Designing a nanobody against an Oscillospiraceae C-GCAxxG-C-C family protein

The target is a C-GCAxxG-C-C family protein from Oscillospiraceae, possibly a single domain of it: MLEKRCVDYFGQDHNCSMSTFHGGCDEWGVSPCDQTMCVMRGYGGGFGCGNVCGALTGAIAALAAYYIRDPQQRSEAFSQAAAGVVADFKQAFGSEMCADIAPRYKSQGRRCDEVVALTARLMEKYKK

The starting nanobody, numbered sequentially along its chain, is: EVQLVESGGGLVQAGGSLRLSCVASGITISDDIMAWYRQPPGNERDWVATIGSYLTFYADSVKGRFTVSRDNAKNTLYLQMNSLEPEDTATYYCWDLESSIWGQGTLVTVSS

This is the structural model for those sequences.
Amino acid sequence: MLEKRCVDYFGQDHNCSMSTFHGGCDEWGVSPCDQTMCVMRGYGGGFGCGNVCGALTGAIAALAAYYIRDPQQRSEAFSQAAAGVVADFKQAFGSEMCADIAPRYKSQGRRCDEVVALTARLMEKYKK
Amino acid sequence: EVQLVESGGGLVQAGGSLRLSCVASGITISDDIMAWYRQPPGNERDWVATIGSYLTFYADSVKGRFTVSRDNAKNTLYLQMNSLEPEDTATYYCWDLESSIWGQGTLVTVSS
């Protein structure tokens, strides 16, 4: 299951962005190279500064990797799926920003496992 | 068909309390992520609170006064609102992740 794959990665040596990306890639039969994983690490912690949540950016990257198999390809299906994921994410947390979301968990001694799990459910909901 | 139906709104004096209900049908809320929003007259819809599997989150403006809970047996989400202020006047909506739908809303008016 996609949710389990993403949360399992988050429990290993993966930040939130790597977790949703890698889990999505595994579920959908996409094989990211090491350089791509390095890129995804850079989006963790809201770009390292509390900006857009890494789980969300990883999800968008996984959807892109699934729908866009050629760098010169445009995909309306990707754009629609991404918009749905972003809209629902924002509705669920009241914000897309790591700086707004992560402290709610950290104040309770938790990591953002629920955010990763929710984002995986959104990836599954919107991927055709 | 998925439906969310809010109820429990009304007129209340400042300092008073109300409990809102959101009854879900067509989905099971026990594993769902659900949120309360409110739309003050003439304004945009504002996030109030979210209930997840681990924690419930609150907007700063309601923290300590509002409490979200759910009753899985009744498939119902609640918003307990205490120490109400005139600024809490709004139409209150529930939302759920699974279906991405909104309820029709229930009006809360807090008089000074």
């Amino acid at each position: 299951m996609l949710e389990k794959r993403c949360v399992d990665y988050f429990g290993q040596d993966h930040n939130c962005s790597m977790s949703t990306f890698h889990g999505g890639c595994d579920e959908w039969g996409v094989s990211p190279c090491d350089q791509t994983m390095c890129v995804m690490r850079g989006y963790g912690g809201g770009f390292g500064c509390g900006n857009v949540c890494g789980a969300l950016t990883g999800a968008i990257a996984a959807l892109a990797a699934y729908y866009i198999r050629d760098p010169q390809q445009r995909s309306e299906a990707f754009s629609q799926a991404a918009a749905g994921v972003v809209a629902d994410f924002k509705q669920a947390f009241g914000s897309e920003m790591c700086a707004d979301i992560a402290p709610r968990y950290k104040s309770q001694g938790r990591r953002c496992d629920e955010v990763v799990a929710l984002t995986a459910r959104l990836m599954e909901k919107y991927k055709k | 068909e998925v439906q969310l139906v809010e109820s429990g709104g009304g007129l209340v004096q400042a300092g008073g309390s109300l409990r809102l209900s959101c009854v879900a049908s067509g989905i099971t809320i026990s594993d769902d992520i659900m949120a309360w929003y409110r739309q003050p007259p003439g304004n945009e819809r504002d996030w109030v609170a979210t209930i997840g599997s681990y924690l419930t989150f609150y907007a700063d403006s309601v923290k300590g006064r509002f409490t979200v809970s759910r009753d899985n047996a009744k498939n119902t989400l609640y918003l307990q609102m205490n120490s109400l202020e005139p600024e809490d006047t709004a139409t209150y909506y529930c939302w759920d992740l699974e279906s991405s739908i909104w309820g029709q809303g229930t009006l809360v008016t807090v008089s000074s």

Every structure and outcome here comes from computational prediction of the binding interface, with nothing measured.

Trial 1. E98->V, in the binder's CDR3, is expected to give a much stronger binder than the starting design. Both residues make the same backbone hydrogen bond to the target's K125, so the contacts don't explain the gain. Perhaps a small, uncharged, beta-branched side chain suits the shape of this loop better than glutamate. The V98 design becomes the template.

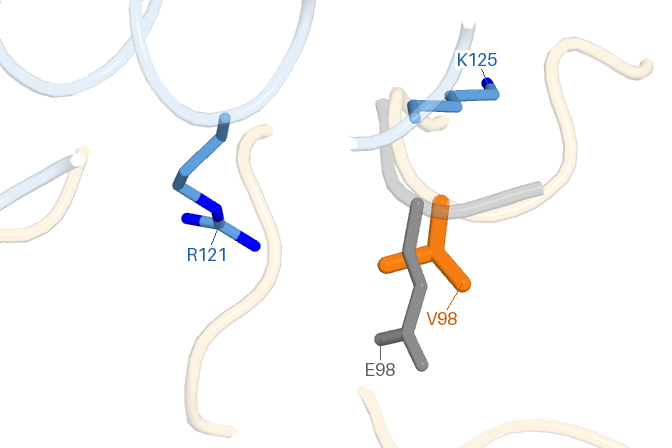
E98->V beside target R121 and K125, with the old side chain in gray, the new one in orange and target residues in blue. Only one of the repeated predictions is pictured each time, with dashes for its possible hydrogen bonds; the discussion ignores those that don't recur across predictions.

Trial 2. I33->M in CDR1, Y54->L in CDR2 and V98->E together make for a much weaker expected binder. In the template, I33 touches target L118, and Y54 lies against target R110 and E114. The variant cannot be placed reliably, so its contacts are unknown. Undoing the valine probably costs something, but the starting design docks with E98, so the other edits may contribute too. The template stays.

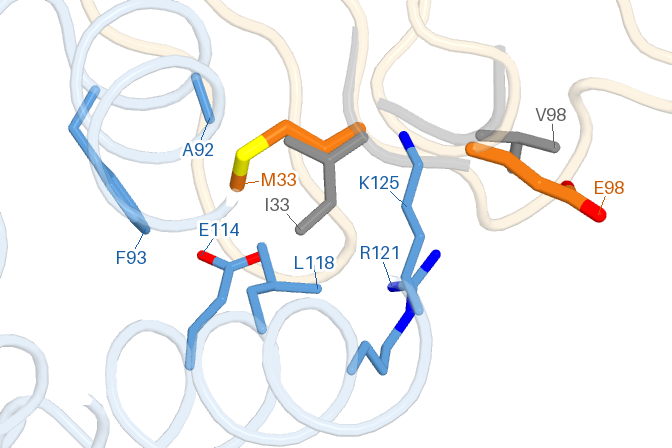
I33->M and V98->E, with target residues including E114, L118, R121 and K125.

Trial 3. With S53->F in CDR2, plus W95->N and L97->Y in CDR3, a much weaker binder is expected. The template's S53 hydrogen-bonds through its backbone to target E114, W95 covers target D88, Q91 and A92, and L97 meets target L118 and L122. No dependable complex emerges. Three contact points change in size or polarity at once, so none can be singled out, and all three edits are dropped.

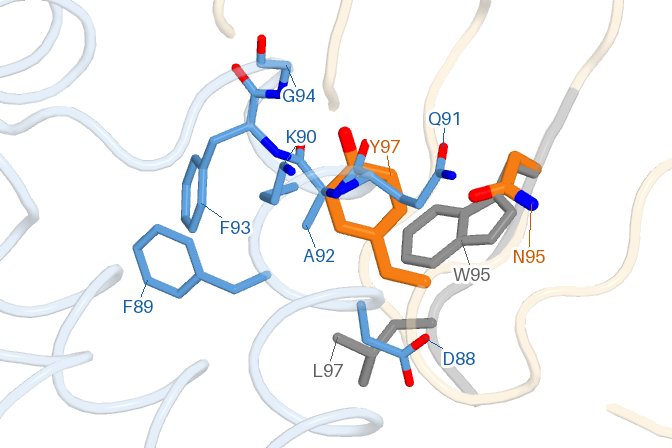
L97->Y and W95->N laid onto the template's pose, with the target stretch from D88 to G94.

Trial 4. The combination of S53->F, L97->F and S100->K is also expected to be a much weaker binder, and is not kept. Its position on the target is uncertain. The template's S100, in CDR3, hydrogen-bonds to target D88 and K125, and a long, positive lysine might fit poorly between them. However, S53->F is shared with the previous trial and is another suspect.

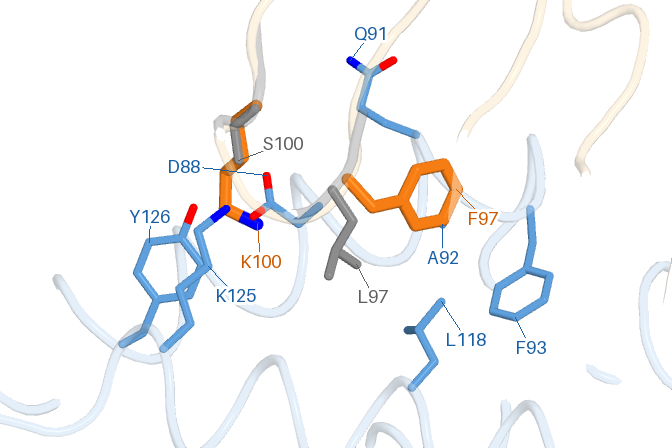
L97->F and S100->K laid onto the template's pose, with target residues including D88, L118, K125 and Y126.

Trial 5. G52->E, Y54->R and F57->Y, all in CDR2, leave a much weaker expected binder. In the template, G52 just grazes target E114, Y54 rests on target R110 and E114, and F57 sits against target R104 and Y105. The variant has no trustworthy docked structure. Glutamate near E114 and arginine near R110 would both bring like charges together, a plausible cause that this trial cannot isolate. The template is unchanged.

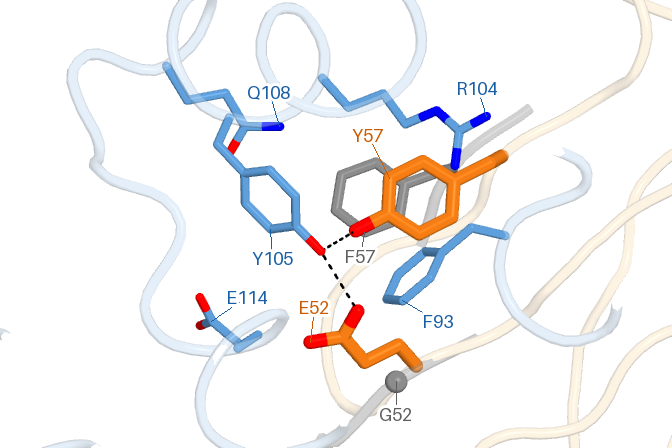
F57->Y and G52->E, with target F93, R104, Y105, Q108 and E114.

Trial 6. Y54->D, F57->L and L97->F together are expected to produce a stronger binder. D54 keeps the backbone hydrogen bond to target E114 and forms a salt bridge with target R110, which the tyrosine merely lay against. L57 still contacts target R104 and Y105. F97 retains the leucine's contacts with target L118, L122 and K125 and also reaches R121. The binder's S53 gains a side-chain hydrogen bond to E114 as well. Charge pairing and broader nonpolar coverage could both help, though the credit cannot be divided. All three edits enter the template.

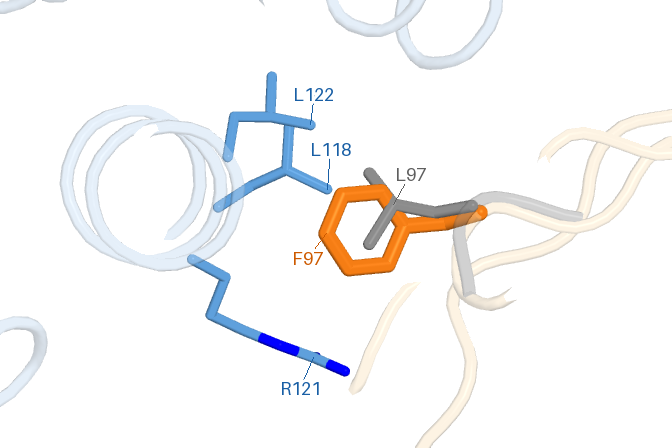
L97->F, with target L118, R121 and L122.

Trial 7. F97->V is expected to make a weaker binder. Valine keeps the backbone hydrogen bond to target K125 and still touches L118, but no longer reaches R121 or L122. Elsewhere, the binder's D31 loses its backbone hydrogen bond to R121, and its T50 loses nonpolar contact with target A92. This face of the target helix seems to need a hydrophobic side chain large enough to span it. F97 stays.

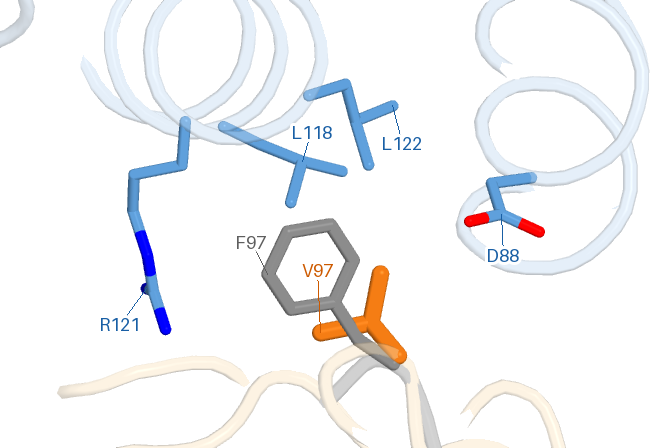
F97->V, with target D88, L118, R121 and L122.

Trial 8. From G52->F, L57->S and F97->W, the expectation is a much weaker binder. The prediction settles on no reliable arrangement. A ring replacing G52 could crowd target E114, serine offers less than L57 to cover target R104 and Y105, and tryptophan may be too wide for F97's site on target L118 and L122. These possibilities remain unseparated, and none of the edits is retained.

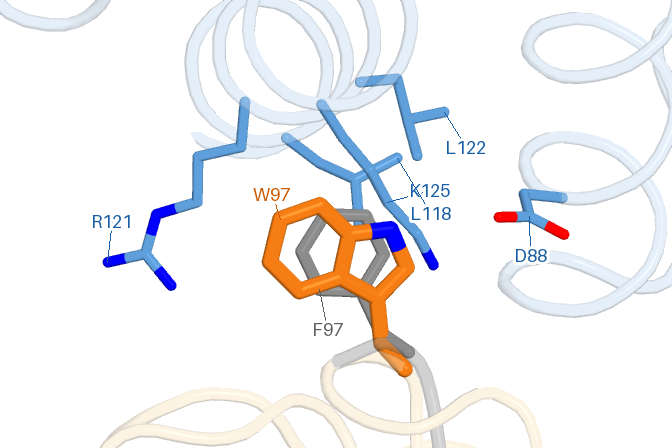
F97->W, with target D88, L118, R121, L122 and K125.

Trial 9. S100->G on its own gives a much weaker expected binder. The template's serine hydrogen-bonds to target D88, K125 and Y126, whereas glycine makes no lasting contact. The binder's W95 gains a hydrogen bond to target Q91 but slips off D88, while its L55 and D31 lose contact with target Q108 and R121, respectively. Losses that far away suggest that the serine hydroxyl helps seat the whole nanobody, although glycine could also loosen the loop. S100 is kept.

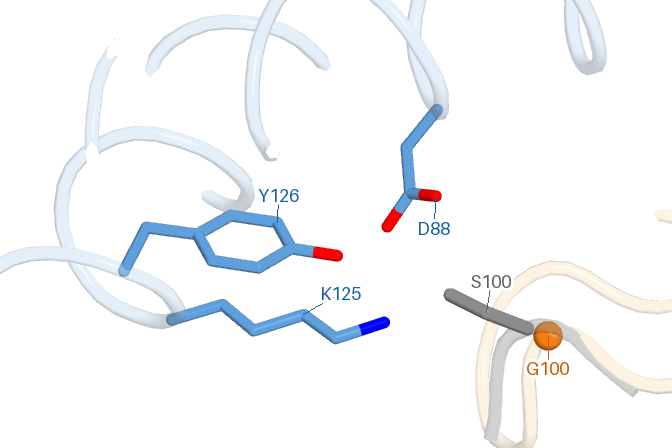
S100->G, with target D88, K125 and Y126.

Trial 10. V98->D is expected to yield a much weaker binder. V98 contributes a backbone hydrogen bond to target K125, and with aspartate the complex is too uncertain to read. An acid might look attractive near that lysine, yet both aspartate and glutamate fare far worse than valine here. The contacts offer no reason, but the pattern suggests that this position tolerates negative charge poorly. The template keeps V98.

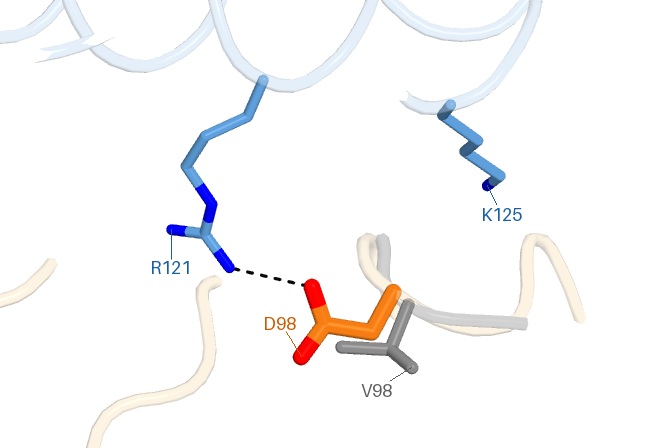
V98->D, with target R121 and K125.

Trial 11. Made alone, W95->N leads to a much weaker expected binder. The tryptophan lies across target D88, Q91 and A92, and without it no convincing binding mode appears. Asparagine is probably too small and polar to replace that broad, flat surface. This edit could by itself account for the result of trial 3, though that does not clear the other two edits made there. W95 remains.

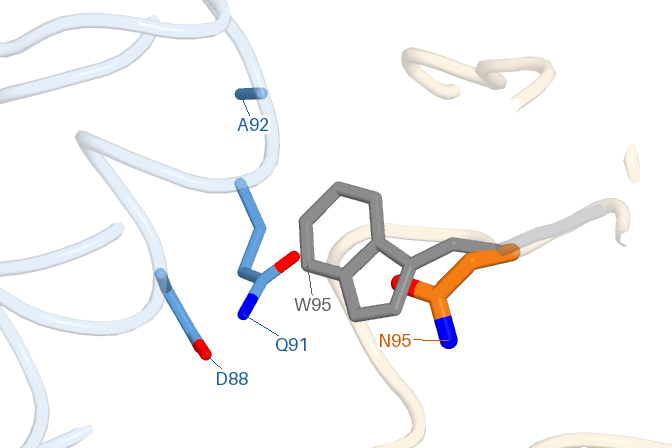
W95->N laid onto the template's pose, with target D88, Q91 and A92.

Trial 12. The variant carrying D54->E, L55->K and F97->Y is expected to be a much weaker binder. In the template, D54 pairs with target R110, L55 nestles among target Y105, Q108 and R110, and F97 covers target L118, R121 and L122. The variant's placement is unresolved. A longer acid, a positive charge beside R110 or a hydroxyl near the leucines could each be responsible. All three edits are discarded.

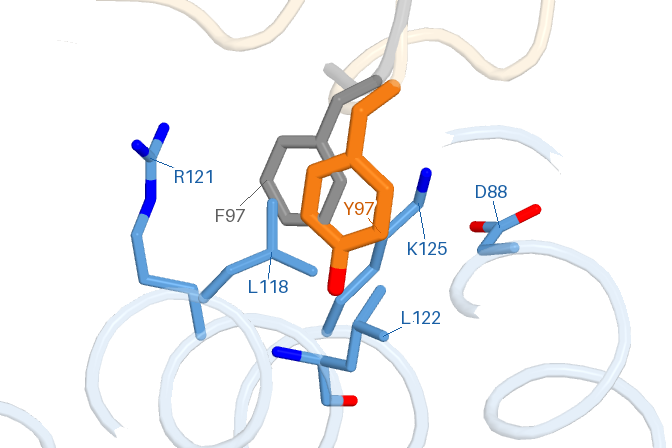
F97->Y laid onto the template's pose, with target D88, L118, R121, L122 and K125.

Trial 13. For S100->K alone, a much weaker binder is expected. Serine's hydrogen bonds to target D88, K125 and Y126 give way to a complex that cannot be modelled with any certainty. Lysine could in principle pair with D88, but it is long and would share a charge with K125. Together with the glycine result, this points to a site suited to a small hydrogen-bonding side chain, so S100 stays.

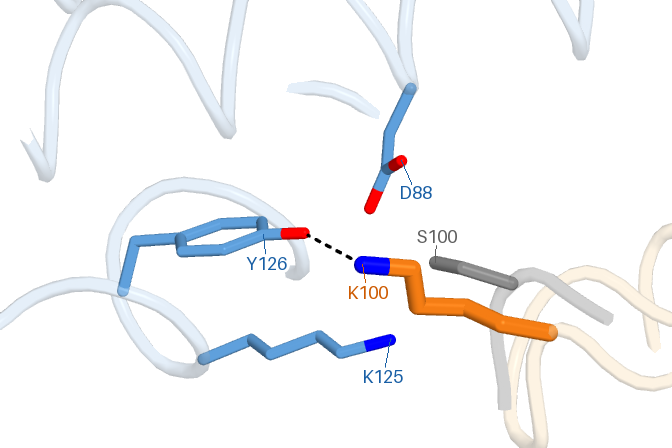
S100->K, with target D88, K125 and Y126.

Trial 14. S53->K makes the design a weaker expected binder. The serine hydrogen-bonds to target E114 through both its backbone and its side chain. Lysine only brushes that glutamate and forms no salt bridge, despite their opposite charges. Its amino group may simply lie too far from the backbone to serve so close a partner. The edit is set aside.

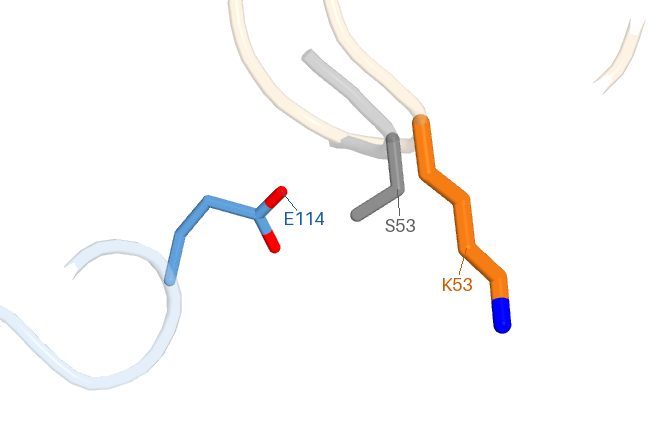
S53->K, with target E114.

Trial 15. With S53->D, the design is again expected to be a weaker binder. Aspartate preserves the backbone hydrogen bond to target E114 but loses the side-chain one, and it puts one acid beside another. Since neither charge improves on serine, the likely requirement is a short hydrogen-bond donor in the right place. The template retains S53.

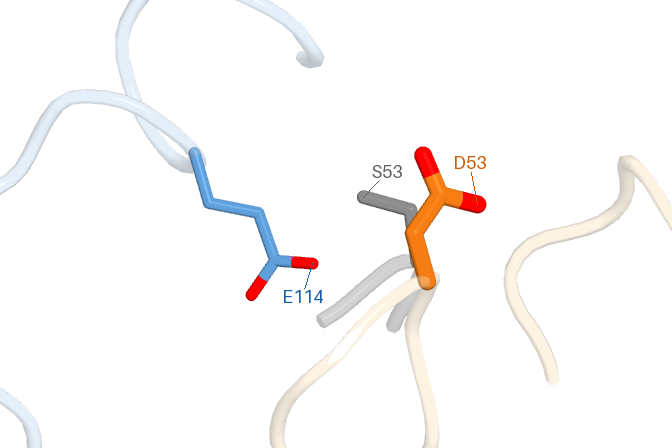
S53->D, with target E114.

Trial 16. G52->S is expected to result in a much weaker binder. Glycine scarcely meets target E114, while the new serine hydrogen-bonds to it. However, the neighbouring S53 loses both of its hydrogen bonds to that glutamate, and the binder's T50 loses its nonpolar contact with target A92. Even a small side chain here appears to disturb how CDR2 sits, costing more than the new bond supplies. G52 stays.

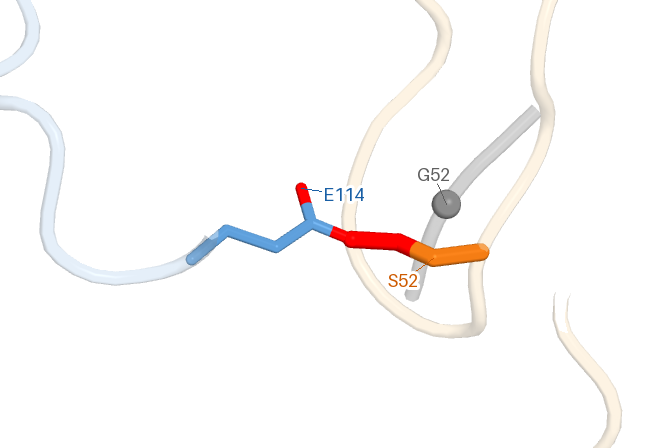
G52->S, with target E114.

Trial 17. L55->N in CDR2 gives a weaker expected binder. Leucine contacts target Y105, Q108 and R110. Asparagine keeps only R110 of these and adds a hydrogen bond to target E114. The binder's D54 gains a backbone hydrogen bond to R110, but S53 loses its side-chain bond to E114. The new polar contacts apparently do not make up for these losses, especially the cover over Y105 and Q108, and L55 is kept.

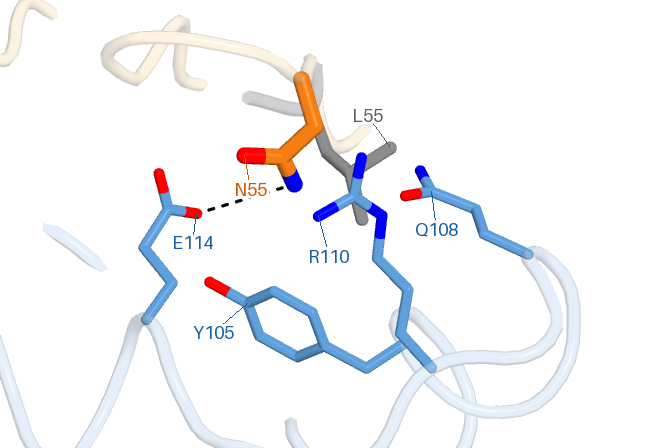
L55->N, with target Y105, Q108, R110 and E114.

Trial 18. I33->V in CDR1 is expected to make a stronger binder. Valine touches target L118 just as isoleucine does. The differences lie elsewhere, as the binder's F97 now also reaches target A92, and D31 gives up its backbone hydrogen bond to target R121. Trimming one carbon may let F97 settle more closely, and the D31 bond appears dispensable. V33 joins the template.

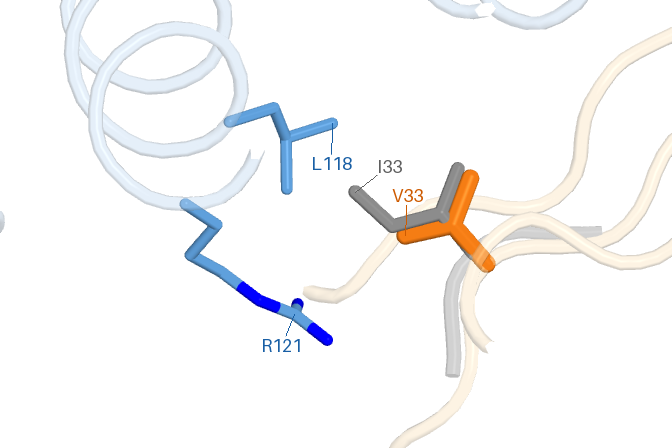
I33->V, with target L118 and R121.

The best design overall carries I33->V, Y54->D, F57->L, L97->F and E98->V. It has a confidently predicted interface and is expected to be a much stronger binder than the starting nanobody. Its sequence is: EVQLVESGGGLVQAGGSLRLSCVASGITISDDVMAWYRQPPGNERDWVATIGSDLTLYADSVKGRFTVSRDNAKNTLYLQMNSLEPEDTATYYCWDFVSSIWGQGTLVTVSS

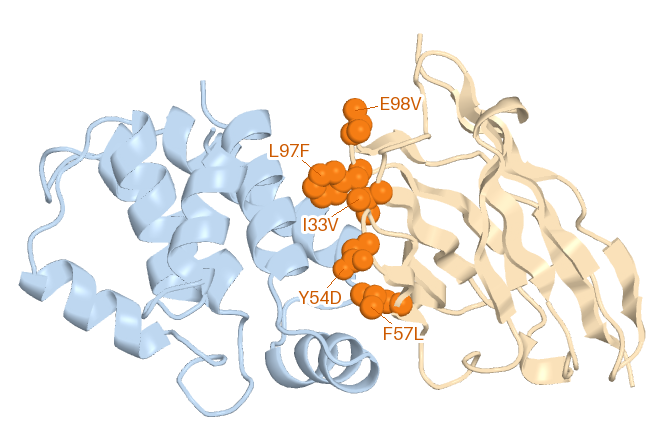
The whole final complex, with the target in pale blue, the binder in pale orange and the side chains that differ from the start as orange spheres.

For this target, the predictions favor broad hydrophobic side chains on its helices, supported by short polar ones. On the binder's CDR3 side, that means W95 across target D88, Q91 and A92, F97 over target L118, R121 and L122, and S100 hydrogen-bonding to target D88, K125 and Y126. Valine is preferred to isoleucine at binder position 33, and to either acid at 98.

In CDR2, the predictions favor glycine at 52, serine at 53 to engage target E114, and leucine at 55 against target Y105 and Q108. D54 pairs with target R110, and L57 covers target R104 and Y105, although these two are supported only as part of a combined change. The binder's Y37, W47, T50 and W102 contact the target stretch from K90 to G94 but are never varied, so their preferences are untested.

The predictions argue against shrinking binder residues 95 or 97, adding a side chain at 52, putting a charge at 53 or an acid at 98, making 55 polar, or replacing S100 with glycine or lysine. They also favor judging any new hydrogen bond or charge by what it displaces, since a nearby partner on the target does not guarantee a gain.